The target was the ribosomal protein S18 acetylase RimI from Arthrobacter, modelled with this sequence: MVPSFTLRPPLPSDVESLAVLHVRCWREAYGHLLPEEFFTEERLESRRRLWTMLTASAAAAPQGQTKAAQTIRVAEAAGEVVGFAGGGAPLDPEEAALGQNLSMLYLRQDFHGSGAGQALFDAVLPSGPAFLWVAKDNPRAQSFYRRNGFALDGTEDVLEDFGRITEARMVRR

The starting design was a 64-residue minibinder: NSREIMKKADKIFREIFDEEKKNGLSIKGVVEAIAKKSKEAASSEKEAKRLFYTVLILFGVGLE

Here is the predicted structure of the unmutated complex.
């Protein structure tokens, strides 16, 4: 039985835990596709920098100066950070007409099927027009997004420098 | 060469993080800085586009 979880905003004290989790989630999902040099100390430091910036931004409250209108949530179980998600305005203006963007949704593998992924998704992405990019080699994630009203729109991109993973765009109207 | 692109991207990411820490750049300003630094570091427009999106992924955009 999977323990219960709670959602909350990220905090500066979470930086190390989130950085480690981020790399872990990449390893769990894409470790067989990514080159070994992807999972070095530099990669972890890169995630520390990211979460330092994101937790500072979340703590400063999204007002006044336009921080990207991103809602970020963390899932916590038994005192551990087990997942995170982010959603908001797209950065690419060519995609602005599609609506809101689900930019991140990561969950530790042992929490898949626990309800935490749905809770994170609901907390960061309001109903209405939205889009996301999902790996073609991740049918589980695609099924999840289909249940949430998304469908492939036919657009694909090859991430040359991330194991040549092909991402497909999914859209909800 | 993916190894070279990742090396350039990590450098750009570090530089923008340092600027963000000092000056408090907005997310919009970060995206603009990524574009500028990617163009400066690239030997072609094609490479600049690769760098731009690689750095964006490092900032947590893309890769589900």
């Amino acid at each position: 039985m999977v323990p219960s979880f709670t959602l909350r905003p990220p905090l500066p004290s979470d930086v190390e835990s989130l950085a480690v989790l981020h790399v872990r989630c990449w390893r769990e999902a894409y470790g067989h596709l990514l080159p070994e040099e992807f999972f070095t100390e530099e990669r972890l430091e890169s995630r520390r920098r990211l979460w330092t910036m994101l937790t500072a931004s979340a703590a400063a409250a999204p007002q006044g100066q336009t921080k990207a209108a991103q809602t970020i949530r963390v899932a916590e179980a038994a005192g551990e950070v087990v997942g995170f998600a982010g959603g908001g305005a797209p950065l690419d203006p060519e995609e602005a007409a599609l609506g809101q963007n689900l930019s991140m949704l990561y969950l530790r593998q042992d929490f898949h099927g626990s309800g935490a992924g749905q809770a994170l998704f609901d907390a960061v992405l309001p109903s209405g027009p939205a889009f996301l990019w999902v790996a073609k080699d991740n049918p589980r994630a695609q099924s999840f997004y289909r249940r949430n009203g998304f469908a492939l729109d036919g657009t694909e991109d090859v991430l040359e420098d991330f194991g040549r993973i092909t991402e497909a765009r999914m859209v909800r109207r | 060469n993916s190894r070279e692109i990742m090396k350039k991207a990590d450098k750009i990411f570090r530089e923008i993080f340092d600027e963000e820490k000092k000056n408090g750049l907005s997310i919009k300003g970060v995206v603009e800085a990524i574009a500028k630094k990617s163009k400066e570091a690239a030997s072609s427009e094609k490479e600049a586009k690769r760098l731009f999106y690689t750095v964006l992924i490092l900032f947590g955009v893309g890769l589900e």

The site on RimI included a helical stretch from Glu42 to Met53, loops bearing Leu91, Asp92, Asp161 and Phe162, and strands around Met104 and Trp133. The binder met it with three helices and a short C-terminal tail. All structures and changes in binding were computational predictions, and none was measured experimentally. Each candidate was made from, and compared with, the best design so far, termed the reference.

The first candidate combined Phe17 to Gly with Phe59 to Tyr and ranked worse than the starting design. Phe17 had rested on the target's Arg49 and Thr52, and Phe59 on its Leu50 and Met53. The candidate could not be placed reliably. Glycine may have cost both packing and helix stability, but its effect was not separable from that of the tyrosine.

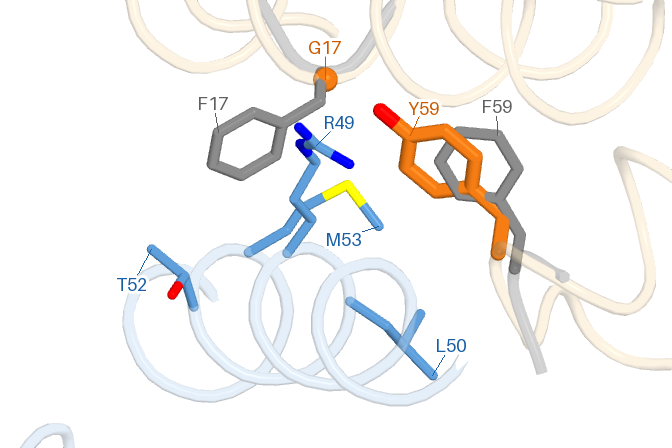
Phe17 to Gly and Phe59 to Tyr overlaid on the reference pose, with old side chains gray, new ones orange, and target residues Arg49, Leu50, Thr52 and Met53 blue. In every panel, a dashed line is a polar contact in that particular model; the text counts only contacts that most of the models share.

Val31 to Met together with Glu64 to Lys was predicted to strengthen binding. Met31 kept the contact with target Leu91 and added Asp92. Residue 64 retained its backbone hydrogen bond to target Tyr30, but left Val134 and Tyr145 to bond with the backbone of Leu102 and Ser103. Either mutation could have been responsible, and both were carried forward.

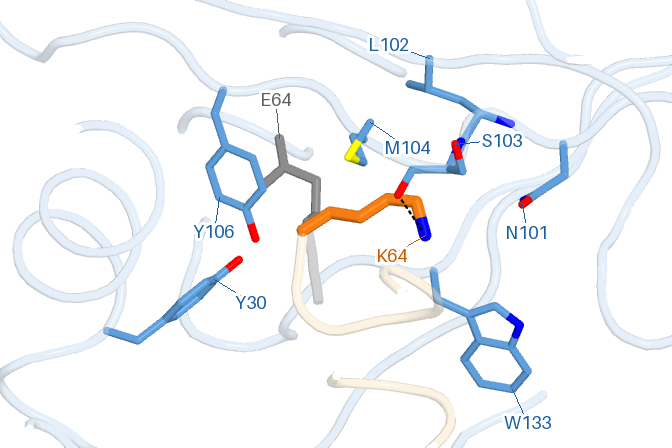
Glu64 to Lys beside target Tyr30, Leu102 and Ser103.

Ser2 to Lys gave a far poorer predicted binder. The serine had donated a hydrogen bond to target Asp161, and no dependable pose emerged without it. Although lysine could in principle pair with aspartate, a short hydroxyl-bearing side chain perhaps fitted the spacing better.

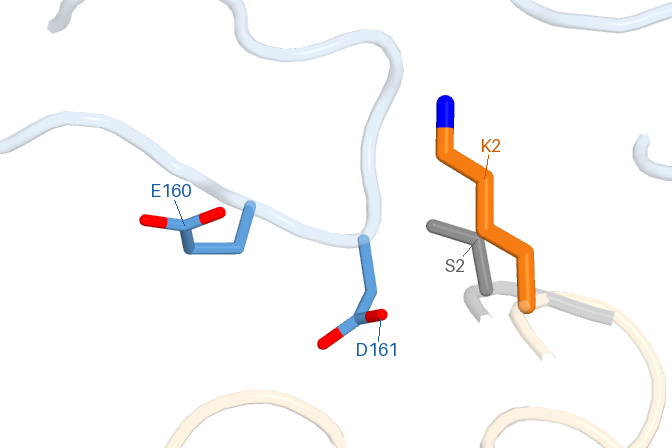
Ser2 to Lys near target Glu160 and Asp161.

Lys64 to Met left predicted binding essentially unchanged, so lysine was retained. Methionine gave up the hydrogen bonds to target Leu102 and Ser103, but still lay against both and also touched Met104. Nonpolar contact may have compensated for the lost bonds.

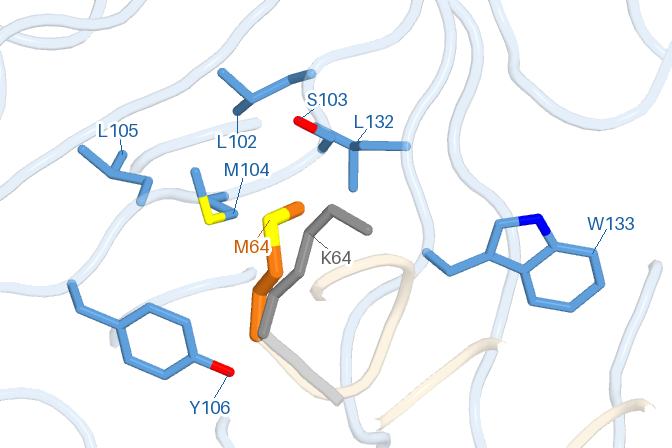
Lys64 to Met among target Leu102, Ser103 and Met104.

The pairing of Ser2 to Glu with Arg14 to Gln was computed to be strongly unfavorable. It removed the serine that bonded to target Asp161 and the arginine that formed a salt bridge with target Glu42, and the resulting pose was uncertain. Repulsion between the new glutamate and Asp161 was plausible, but since lysine had also fared badly there, loss of the serine offered a simpler explanation. Gln14 may have contributed too.

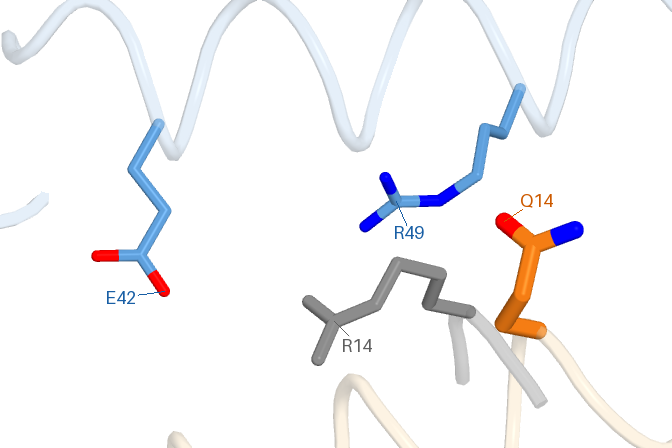
Arg14 to Gln with target Glu42 and Arg49.

Phe13 to Val was predicted to weaken binding. The ring had lain across Ser46, Arg49 and Leu50 of the target helix, whereas valine made no consistent contact, probably for lack of reach. Gains elsewhere, including a hydrogen bond from binder Tyr53 to target Asp92, evidently did not compensate.

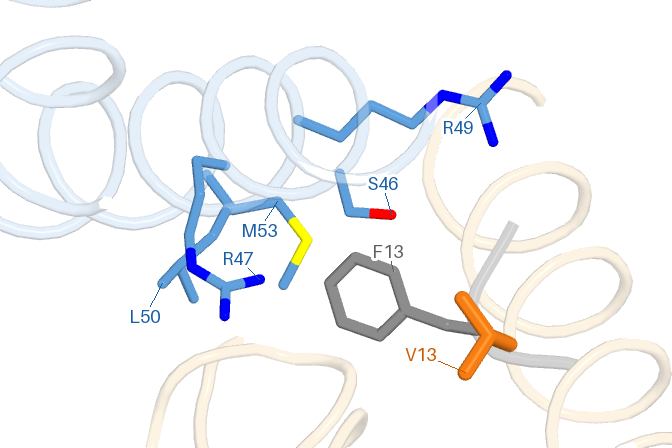
Phe13 to Val facing target Ser46, Arg49 and Leu50.

A candidate carrying Asp10 to Phe and Leu58 to Pro ranked far worse. In the reference, Asp10 formed a salt bridge with target Arg43, and the Leu58 backbone bonded to target Arg47. No trustworthy pose was obtained. Losing the charge pair or distorting the third helix with proline could each have done the damage.

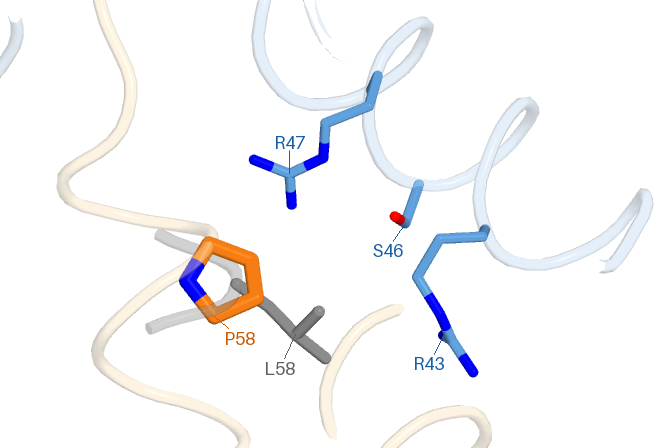
Leu58 to Pro overlaid on the reference pose, near target Arg43, Ser46 and Arg47.

Phe59 to Asn was computed to be favorable and entered the reference. Contact with target Met53 gave way to a hydrogen bond with Ser46, suggesting that a small polar group suited this spot. Elsewhere, binder Lys49 gained a salt bridge to target Glu94, and binder Phe52 and Tyr53 engaged target Asp92, while some other contacts lapsed. Part of the benefit may therefore have been indirect.

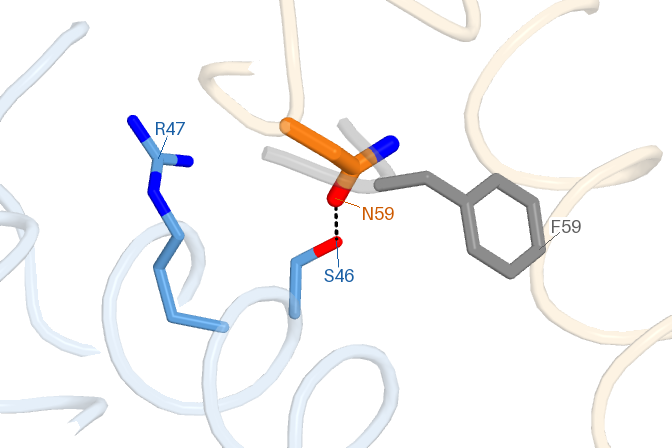
Phe59 to Asn near target Ser46 and Arg47, with the old binder overlaid on the new pose.

With Val61 to Leu, the design ranked worse. Valine had touched both Leu50 and Met104 of the target, but leucine kept only Leu50, and binder Phe13 lost its own contact with that residue. The longer side chain apparently fitted less well between the target's helix and strand.

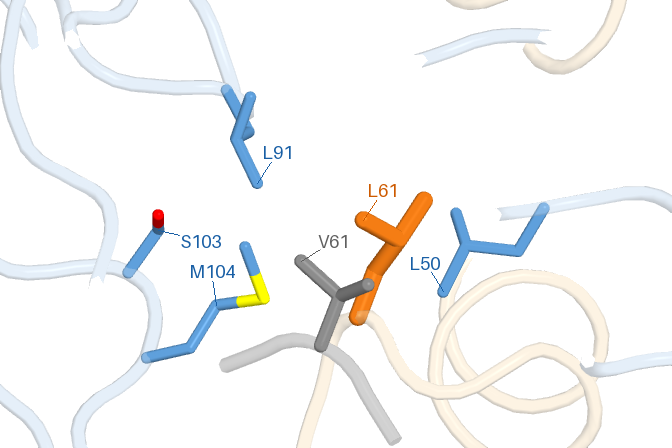
Val61 to Leu with target Leu50 and Met104.

Lys64 to Leu produced a better predicted binder, which became the reference. Leucine kept the backbone bond to target Tyr30 and the contacts with Leu102 and Met104. It also reached the target's Leu105, Leu132, Val134 and Tyr145, and paired backbone to backbone with Trp133. This largely hydrophobic pocket seemed to reward shape as well as nonpolar character, since unbranched methionine had brought no gain in an earlier background.

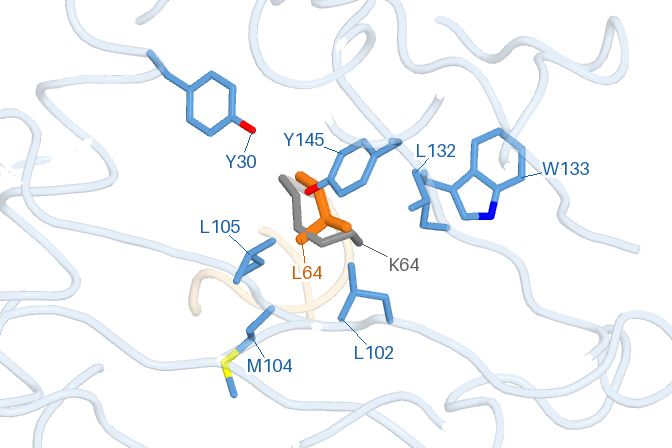
Lys64 to Leu among target Leu102, Met104, Leu105, Leu132 and Tyr145.

Met31 to His plus Leu64 to Tyr was predicted to weaken binding greatly. His31 touched the target loop from Leu91 to Pro93, but Tyr64 lost most of the pocket contacts, meeting only target Leu105 and Tyr106, and the binder shifted. Tyrosine was possibly too bulky for the pocket, although the histidine could not be ruled out as a cause.

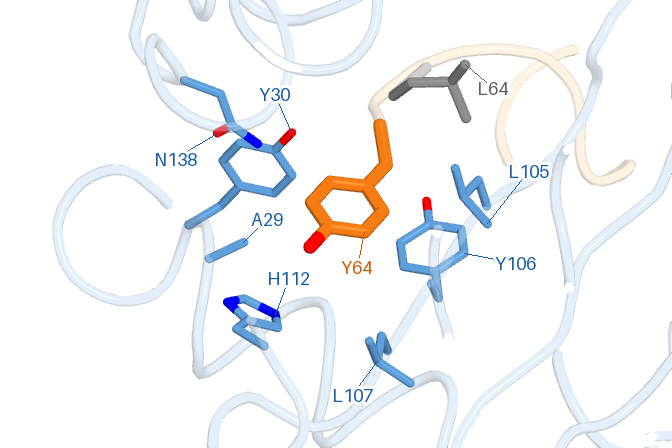
Leu64 to Tyr near target Tyr30, Leu105 and Tyr106.

Lys49 to Arg and Tyr53 to Phe, introduced together, ranked far worse. Lys49 had paired with target Glu94, and Tyr53 had hydrogen-bonded to target Asp92. The candidate had no reliable placement. Because arginine preserved the charge, the missing hydroxyl was a reasonable suspect, but neither mutation was tested alone.

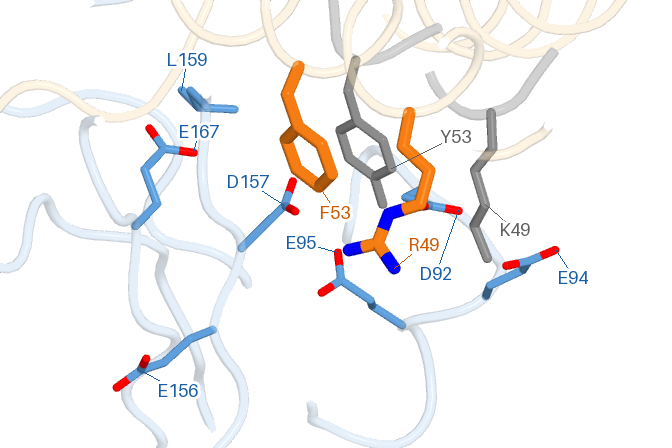
Lys49 to Arg and Tyr53 to Phe beside target Asp92, Glu94 and Glu95.

Phe17 to Trp was computed to be highly unfavorable. Both rings touched the same target residues, Arg49, Thr52 and Met53, so the local contacts did not explain the result. The larger indole may have disturbed the fit elsewhere, as the bond from binder Asn59 to target Ser46 disappeared.

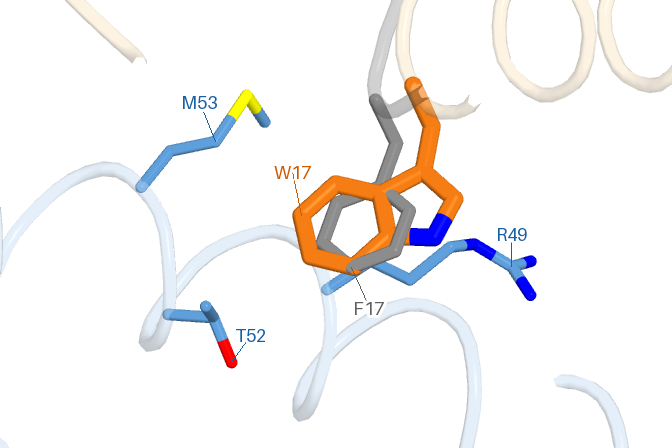
Phe17 to Trp against target Arg49, Thr52 and Met53.

Combining Met31 to Ile with Gly60 to Met yielded a much poorer predicted binder. Ile31 stayed on target Leu91. Residue 60, however, lost its backbone bond to target His22 and moved against Tyr30, Leu159 and Ile165 as the pose changed. The tail may have needed the small size or flexibility of glycine, though this pair did not isolate that effect.

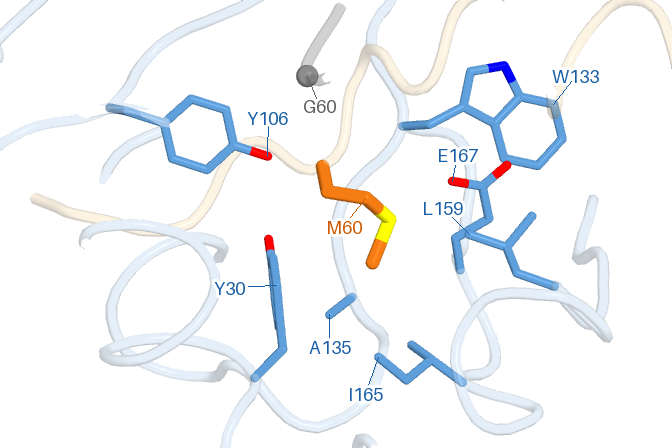
Gly60 to Met near target Tyr30, Tyr106, Leu159 and Ile165, with the old binder overlaid on the new pose.

Met6 to Leu with Asp10 to Glu ranked far below the reference. Met6 had nestled against the target's Phe38, Asp161 and Phe162, while Asp10 paired with its Arg43. The new pose was too uncertain to interpret. As both mutations conserved chemical character, side-chain length or branching presumably mattered at one or both positions.

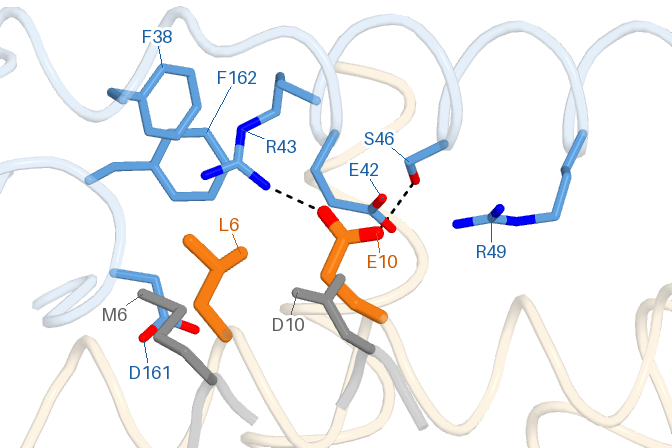
Met6 to Leu and Asp10 to Glu with target Phe38, Arg43, Asp161 and Phe162.

Glu20 to Phe together with Val30 to Ile was predicted to strengthen binding, and both were kept. Glu20 had touched only Met53 of the target, whereas phenylalanine covered Thr52, Met53 and Ala56. Ile30 also settled against Met53, which valine had only grazed. Fuller burial of this mostly nonpolar patch probably explained the gain, although the share of each mutation was unknown.

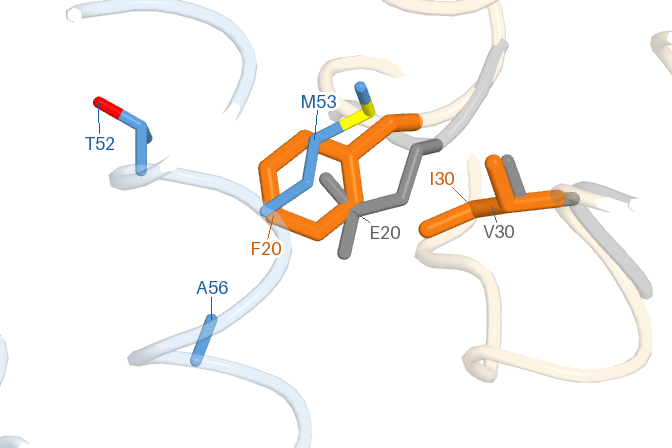
Glu20 to Phe and Val30 to Ile around target Thr52, Met53 and Ala56.

That candidate was the best overall and ranked far better than the starting design. It carried Glu20 to Phe, Val30 to Ile, Val31 to Met, Phe59 to Asn and Glu64 to Leu, and its interface was predicted with confidence.

Its sequence was: NSREIMKKADKIFREIFDEFKKNGLSIKGIMEAIAKKSKEAASSEKEAKRLFYTVLILNGVGLL

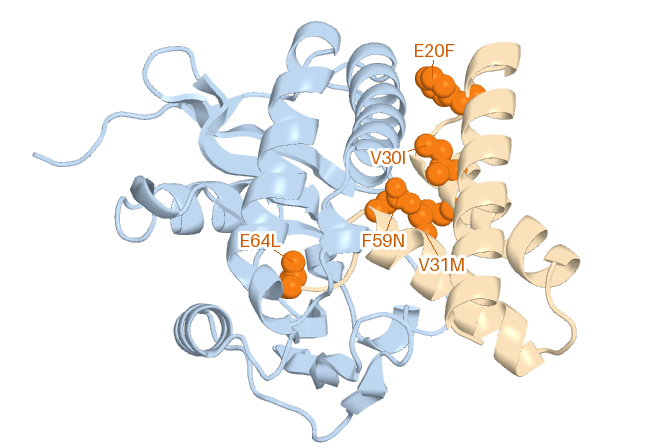
The final complex, with the target pale blue, the binder pale orange and side chains that differ from the start shown as orange spheres.

Taken together, the predictions favored a binder that covered the target helix from Arg49 to Ala56 with nonpolar side chains: phenylalanine at binder positions 13, 17 and 20, supported by isoleucine at 30. Toward the C terminus they favored asparagine at 59 to bond with target Ser46, glycine at 60, a compact valine at 61, and leucine at 64 to fill the hydrophobic pocket. The preferred polar contacts joined binder Ser2, Asp10, Lys49 and Tyr53 to target Asp161, Arg43, Glu94 and Asp92, respectively, while binder Met6 and Met31 rested on target Phe162 and Leu91. The evidence for positions 6, 10, 20, 30, 31, 49, 53 and 60 came only from paired mutations.

The predictions argued against a long charged residue at binder position 2, a smaller side chain at 13, and larger ones at 17 or 61. Less directly, they also disfavored proline in the third helix, bulk at 60 and tyrosine at 64.